Client: The target is the cell shape determination protein CcmA from Comamonadaceae.

Target sequence: MNVVNRVAAGSKLTGEHFFEGGLLVQGEISGQLRVNGRLIIWTGGVVRGRIRVMGDLYLFGRLGDAGGGPQDTSLECTGMAYVSKTGISTGTLMARRLQLYEGADLQGPFKTLKLVDNLPVLHDVHTESR

Starting minibinder: STGYAENRDGELFEVDENGKLTPTGAEDVPESRKYVREVENQSFRDVIRFFAAFGGISEADRRRFVRIMRELVGDEDPEALRLLDELERQ

Predicted complex (target, then binder):
């Protein structure tokens, strides 16, 4: 049994929200967001604030504001972060691994979580310790 | 900390402290890239199934999703393409 949630285009949520199961965002969310499941920020979707995802992130839309900085928006997911060719992030993105597609626009920093798995591409550019 | 990312075609990018990506020009693709590709394919299948589970998605949104996902999947994952074909016919 999968519980799925959607913030439809044109909807705007603010405050603190928790979604059990996955969440598809076509509208706007600002504030504190927790998702126990995958988070899909679709084209046209915008998410701002502090976000925690117990799962994977799929970024097709926008994370953060165009004029915002990395302190204004942060997202931590426990799994993979996929940033598509339409995806834009101005905030801080934290994940186990990052997969970028050509055209992805990461303006803010990416940080690897300390529970980093054994994907060497993202954490060992300078061949230092693991 | 610095690191780098890999796109779908195996091209490597350096990730600076601000998250900006710069092509490295490297041709040597580590074996781990094949592992990342396999995880990516399964993840896209999951995303397609997740999107297909929503009722009330407009036909325009469904067509746009299918179009974008076909570009991301390419021709390397027949199961993902089959799922997209099924979704398009809903």
């Amino acid at each position: 049994m999968n519980v799925v949630n959607r913030v439809a285009a044109g909807s705007k949520l603010t405050g603190e929200h928790f979604f059990e199961g996955g969440l598809l965002v076509q509208g706007e969310i600002s504030g504190q967001l927790r998702v126990n499941g995958r988070l899909i920020i679709w084209t046209g979707g915008v998410v701002r604030g502090r976000i925690r995802v117990m799962g994977d992130l799929y970024l097709f839309g926008r994370l953060g504001d165009a004029g915002g900085g990395p302190q204004d928006t942060s997202l931590e997911c426990t799994g993979m972060a996929y940033v598509s060719k339409t995806g834009i992030s101005t905030g801080t993105l934290m994940a186990r691994r990052l997969q970028l597609y050509e055209g992805a626009d990461l303006q803010g920093p990416f940080k690897t979580l300390k529970l980093v798995d054994n994907l060497p591409v993202l954490h060992d550019v300078h061949t230092e310790s693991r | 900390s610095t690191g780098y990312a890999e796109n779908r075609d195996g091209e490597l990018f350096e990730v600076d402290e601000n998250g900006k990506l710069t092509p490295t020009g490297a041709e040597d693709v580590p074996e781990s890239r094949k592992y990342v590709r396999e995880v990516e394919n399964q993840s896209f299948r999951d995303v397609i199934r997740f999107f297909a589970a929503f009722g009330g998605i407009s036909e325009a949104d469904r067509r746009r999703f299918v179009r974008i996902m076909r570009e991301l999947v390419g021709d390397e994952d027949p199961e993902a393409l089959r799922l997209l074909d099924e979704l398009e016919r809903q």

Consultant: All structures and binding effects here are computed predictions, with no experimental measurements behind them.

Client: The first trial is F50→R, in the binder's first helix. What does F50 touch, and what happens?

Consultant: The starting design has no reliable placement on the target, so its contacts are unknown. The modelled interaction gets weaker, and F50 stays. A charged side chain may be a poor substitute for an aromatic ring here.

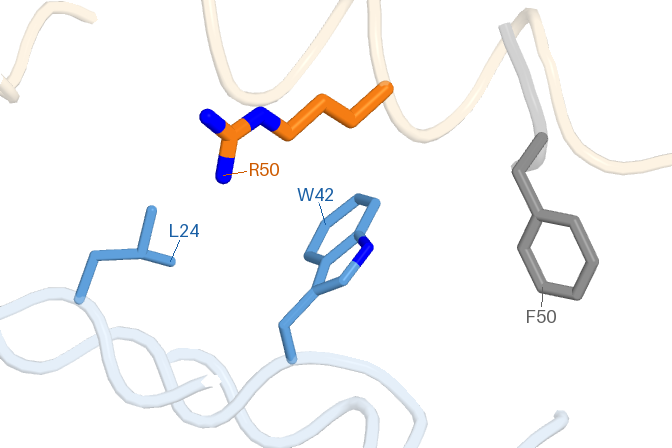
Binder F50→R near target L24 and W42, with the old binder overlaid on the new pose, the old side chain gray, the new one orange and target residues blue. These views use one predicted model apiece and draw its polar contacts as dashes; the description keeps to bonds found in a majority of the models.

Client: What about G55→E, in a binder loop?

Consultant: The predicted effect is neutral, so G55 stays. Neither version sits clearly enough on the target to assign contacts.

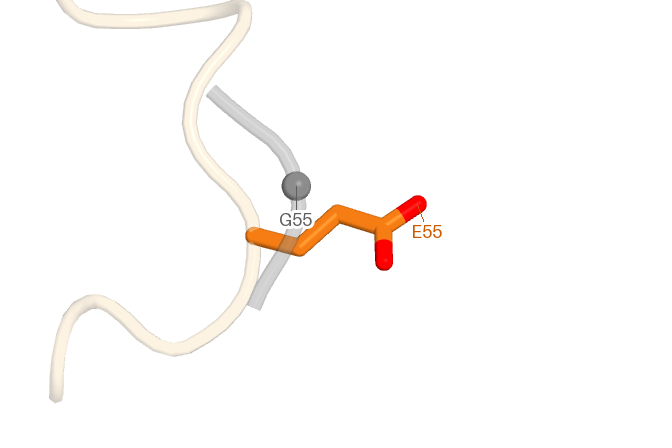
Binder G55→E, with no target residue near enough to draw.

Client: And T2→S, in the loop at the binder's N-terminus?

Consultant: Predicted binding is about the same. Serine keeps the hydroxyl and drops a methyl group, to no evident benefit, so T2 remains.

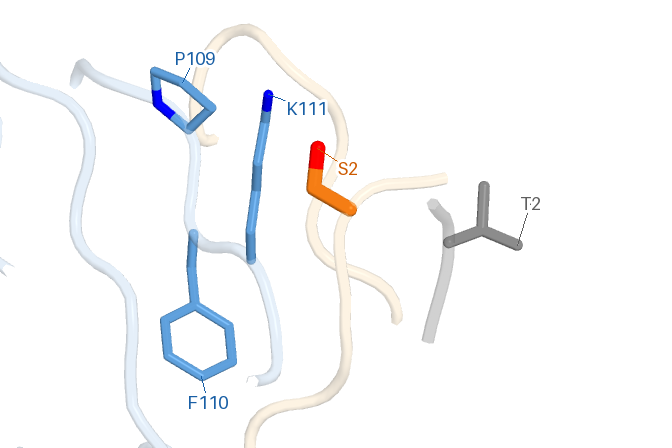
Binder T2→S, overlaid near target P109, F110 and K111.

Client: Suppose the binder takes R8→W and E17→W in loops, plus F44→W in the first helix?

Consultant: The modelled interaction is essentially unchanged, and none is kept. Adding these large rings leaves the placement unresolved.

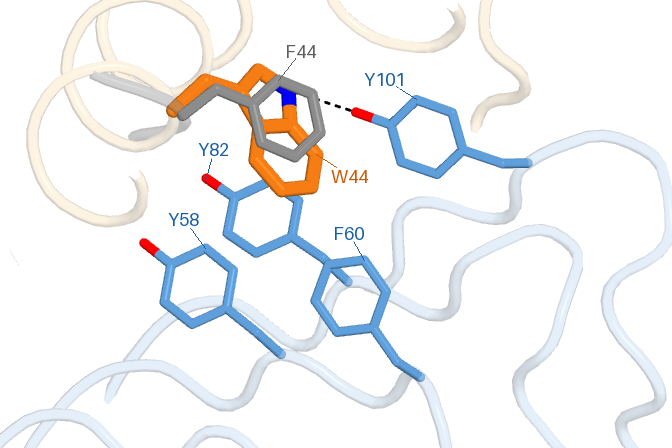
Binder F44→W near target Y58, F60, Y82 and Y101.

Client: How do E40→L, V47→K and F50→W fare together in the binder's first helix?

Consultant: They are predicted to impair binding and are dropped. Charge and bulk shift together, and without a dependable structure no single change can be blamed.

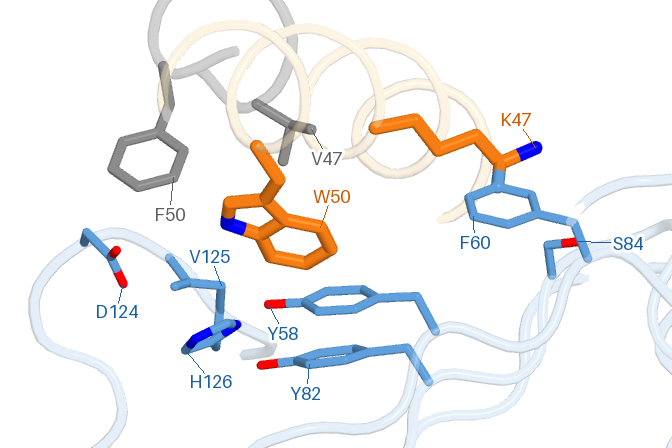
Binder F50→W and V47→K, overlaid near target Y58, F60, Y82, S84 and D124 to H126.

Client: What does G19→Y do in the binder's third strand?

Consultant: Its predicted effect is neutral, so G19 remains. Where the added ring would lie on the target is uncertain.

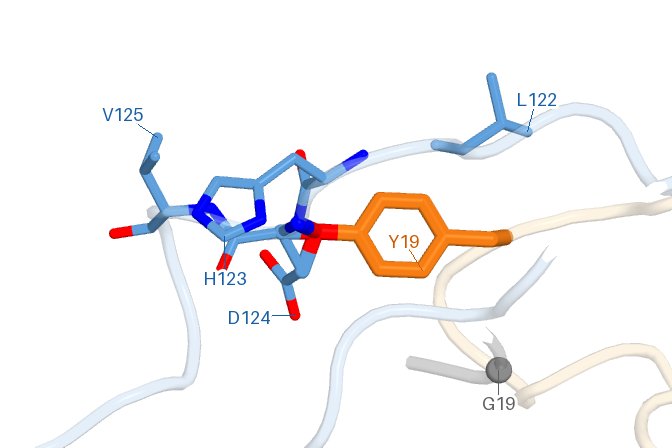
Binder G19→Y, overlaid near target L122, H123, D124 and V125.

Client: Back in the binder's first helix, what about F50→Y?

Consultant: The modelled interaction holds about level, and F50 stays. Contacts remain unclear, but tolerating tyrosine better than arginine suggests a preference for an aromatic ring.

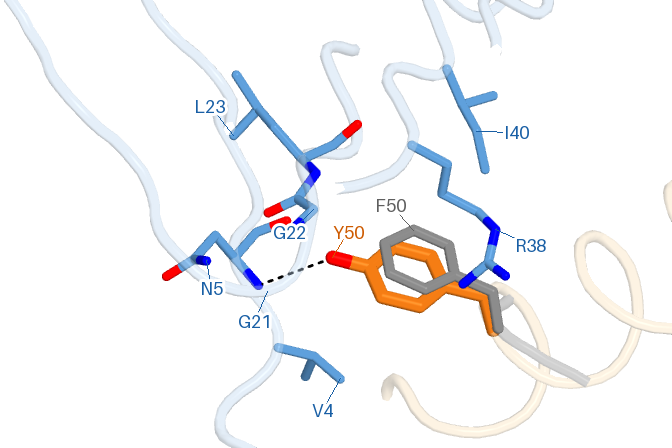
Binder F50→Y near target V4, G22, L23, R38 and I40.

Client: And the binder loop change R8→L?

Consultant: Predicted binding hardly moves, so R8 is retained. Trading its charge for a hydrophobic side chain does not settle the placement.

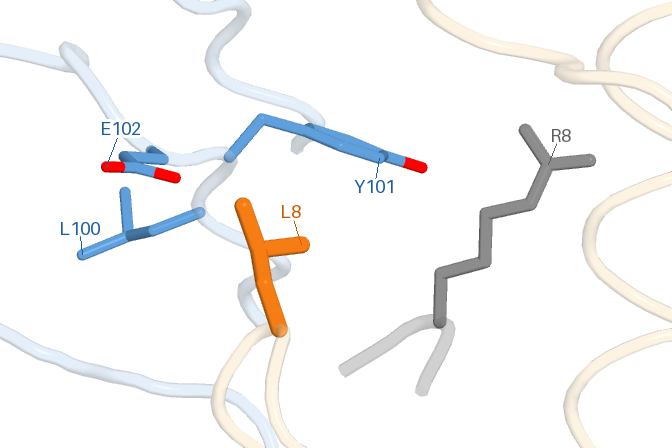
Binder R8→L, overlaid near target L100, Y101 and E102.

Client: What comes of G56→I, also in a binder loop?

Consultant: The predicted effect is neutral, and G56 stays. Isoleucine restricts a backbone more than glycine does, but no clear binding arrangement emerges.

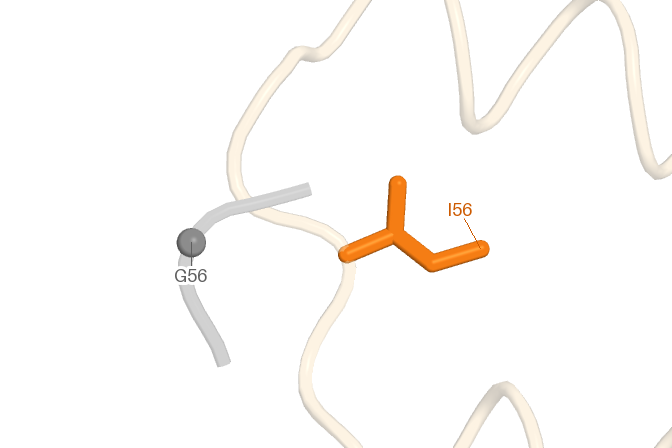
Binder G56→I in overlay, with no target residue near enough to draw.

Client: How about F44→Y in the binder's first helix?

Consultant: The modelled interaction is much as before, with the extra hydroxyl's contacts unknown. The starting sequence is still the best design so far.

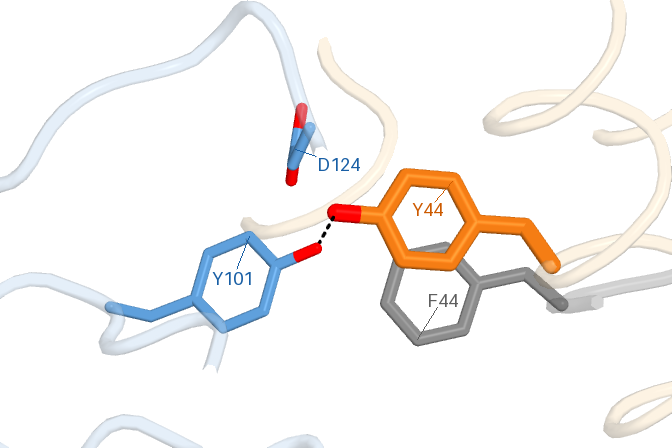
Binder F44→Y near target Y101 and D124.

Client: In that same helix, what does V36→L do?

Consultant: The valine's contacts cannot be assigned. This change is predicted to improve binding and gives the best design so far. The binder now has a credible placement, with L36 against target R97. The longer side chain may better reach the hydrocarbon portion of that arginine.

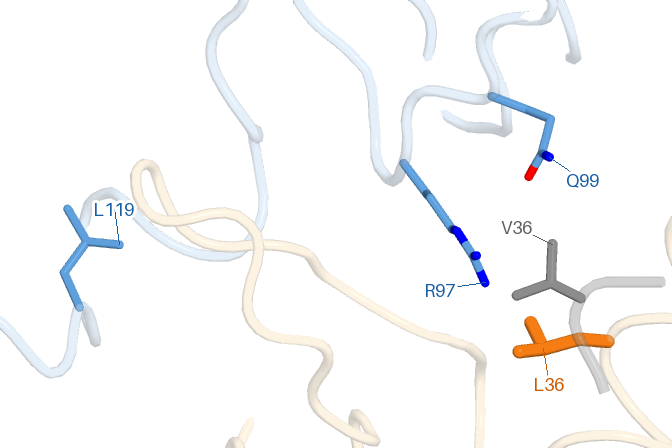
Binder V36→L near target R97, Q99 and L119.

Client: With L36 in place, what about V29→D in a binder loop?

Consultant: V29 has no consistent contact with the target. The modelled interaction gets much stronger, and D29 is carried forward. It has no consistent contact either. Elsewhere, binder V15 meets target P109 and binder G19 forms a backbone hydrogen bond with target G108, while binder F51 leaves target W42. Aspartate may suit an exposed loop better and help position the strands, but direct contacts do not explain the gain.

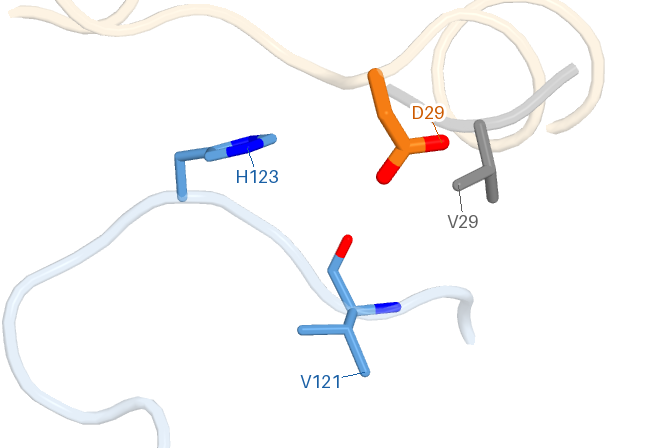
Binder V29→D near target V121 and H123.

Client: Next, the binder takes V15→G in the second strand, D28→L in a loop and S43→A in the first helix. What do those residues touch?

Consultant: V15 rests against target P109 and F110, D28 grazes target R97, and S43 lies against target Y58 and Y82, hydrogen bonding to Y58. The predicted effect is strongly negative, so all are discarded. G15 and L28 make no lasting contacts, and A43 keeps the packing without the hydrogen bond. Backbone bonds from binder G3 and G19 to target F110 and G108 also vanish, though binder T2 and Y4 gain hydrogen bonds. Disturbed strand pairing may contribute, but the changes cannot be separated.

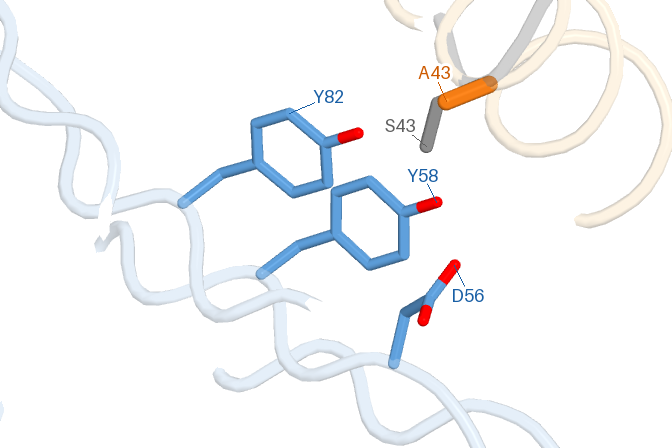
Binder S43→A near target D56, Y58 and Y82.

Client: What about L72→M, in the binder's second helix?

Consultant: L72 sits against target F60 and Y101. The change is predicted to impair binding, so L72 stays. Methionine keeps Y101 but trades F60 for target S84. Around target W42, binder F51, D61 and R64 gain contact while I68 loses it, and binder R8 leaves target Y101. Branched leucine may fit this particular arrangement better.

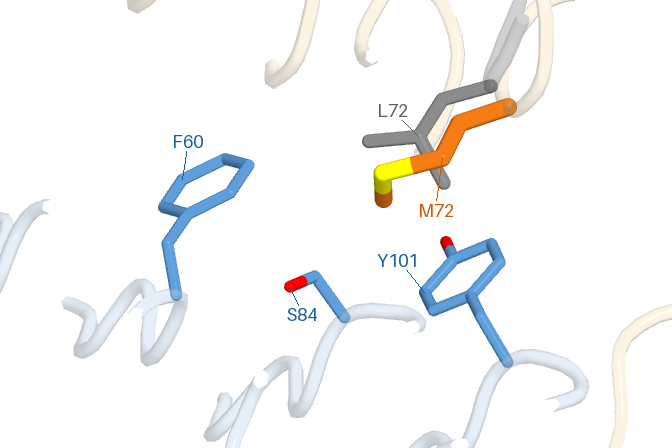
Binder L72→M near target F60, S84 and Y101.

Client: And V47→T, in the binder's first helix?

Consultant: V47 touches target I40 and Y58. The modelled interaction gets stronger, making this the best design so far. T47 preserves both contacts, reaches target R38, and hydrogen bonds to R38 and Y58. Binder S43 gains a hydrogen bond to target D56, and the backbones of binder S43 and F44 bond to Y58, although some contacts, including those of binder E40 and F44 with target Y101, are lost. Threonine probably helps by keeping valine's shape while offering a hydroxyl to polar neighbours.

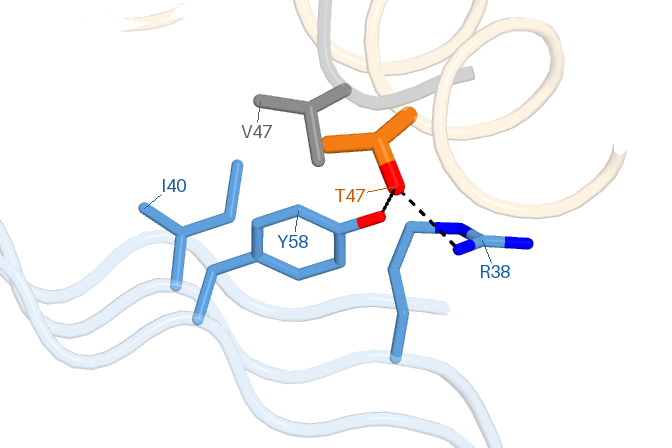
Binder V47→T near target R38, I40 and Y58.

Client: One turn along that helix, what happens with F50→S?

Consultant: F50 nestles among target V4, G22, L23, L24, R38 and I40. The modelled interaction gets much weaker, and F50 is retained. Serine instead touches target N2 and V3, hydrogen bonding to the V3 backbone. Binder F65 also loses target F60, and binder M69 and L72 lose target Y58. A small polar group apparently cannot replace the ring's broad coverage, which fits tyrosine being tolerated earlier.

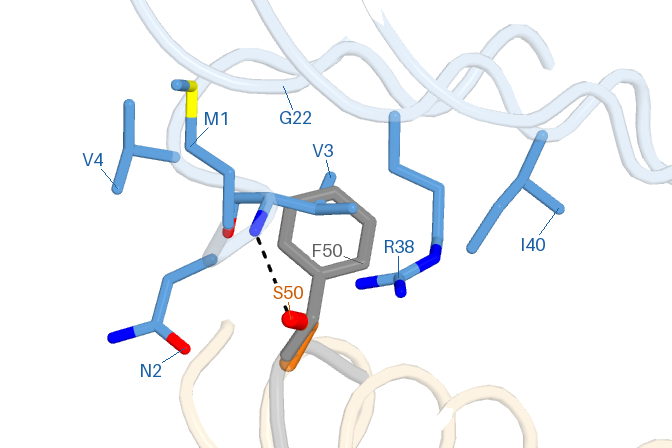
Binder F50→S near target M1 to V4, G22, R38 and I40.

Client: How does the binder fare with E27→Y in a loop, L36→I in the first helix and L72→M in the second?

Consultant: E27 has no regular target partner, and L36 touches target R97 and P120. L72 now lies against target Y58 and Y101, with its backbone hydrogen bonded to Y101. The predicted effect is positive, and all three join the best design so far. Y27 has no regular partner either, while I36 and M72 keep the same packing partners, without that hydrogen bond. Binder Y4 gains target V125 and binder M69 gains target F60, while binder T47 loses its packing against target R38. No single change earns the credit. Since L72→M alone was unfavourable before T47 arrived, either its setting matters or the other changes outweigh it.

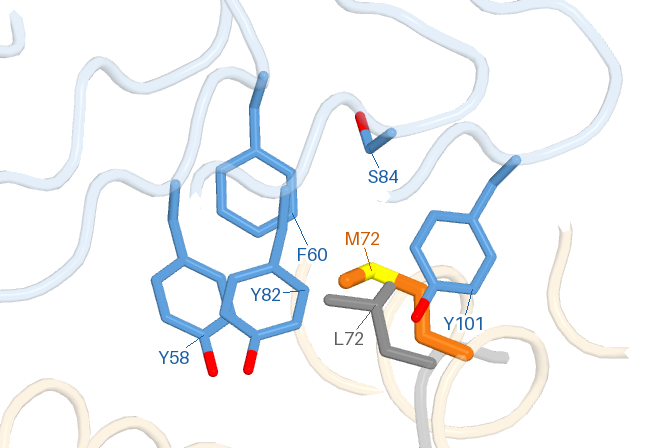
Binder L72→M near target Y58, F60, Y82, S84 and Y101.

Client: What about F44→V, in the binder's first helix?

Consultant: F44 lies against target Y58 and Y82, and its backbone hydrogen bonds to Y58. The change is predicted to impair binding severely, so F44 stays. Valine keeps both interactions with Y58 but loses Y82. Binder E6 and E40 also stop packing against target Q99, and binder M72 replaces F65 against target F60. Spanning both tyrosines probably takes a large ring. That fits the neutral trials containing tyrosine or tryptophan here, although their placements were uncertain.

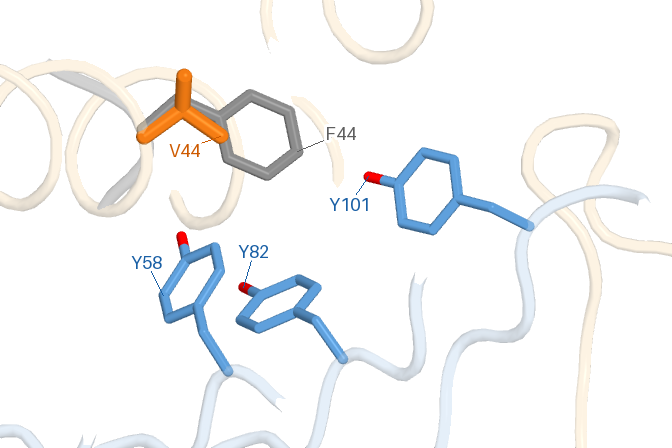
Binder F44→V near target Y58, Y82 and Y101.

Client: Which design comes out best overall?

Consultant: The one carrying E27→Y, V29→D, V36→I, V47→T and L72→M. Its modelled interaction is much stronger than the starting design's, and its interface is confidently predicted.

Final sequence: STGYAENRDGELFEVDENGKLTPTGAYDDPESRKYIREVENQSFRDTIRFFAAFGGISEADRRRFVRIMREMVGDEDPEALRLLDELERQ

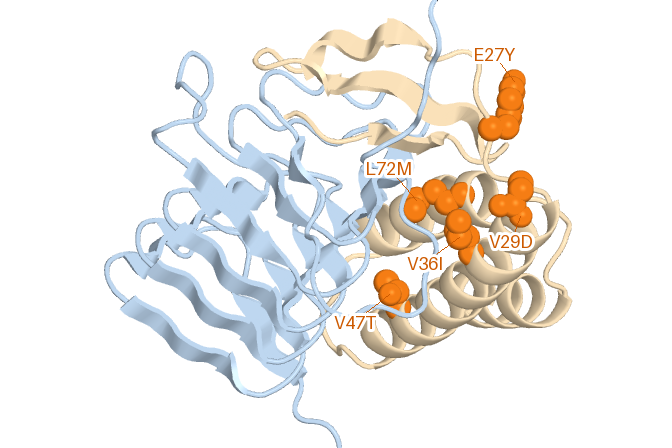
The final complex, with the target pale blue, the binder pale orange and side chains that differ from the start as orange spheres.

Client: So what does this target want from a binder?

Consultant: The predictions favor a first helix that combines aromatic packing with small hydrogen bonding groups. Binder F50 covers the patch around target V4, L24 and I40, and binder F44 spans target Y58 and Y82. Threonine is favored over valine at binder position 47, where it bonds to target R38, and binder S43 offers a hydroxyl to target D56 and Y58. Leucine or isoleucine suits binder position 36, beside target R97 and P120. Aspartate is favored over valine at binder position 29, despite making no consistent contact.

The final model also pairs the backbones of binder G3, E6 and G19 with target F110, L98 and L100, and G108. The second helix lays F65, I68, M69 and M72 across target W42, F60, Y58 and Y101. Salt bridges join binder E6 and D28 to target R97, binder D46 to target R38, and binder E71 to target K85. Most of these features lack a trial that isolates them.

The predictions argue against shrinking binder F44 or F50, putting arginine at position 50, or stripping away V15, D28 and the S43 hydroxyl together.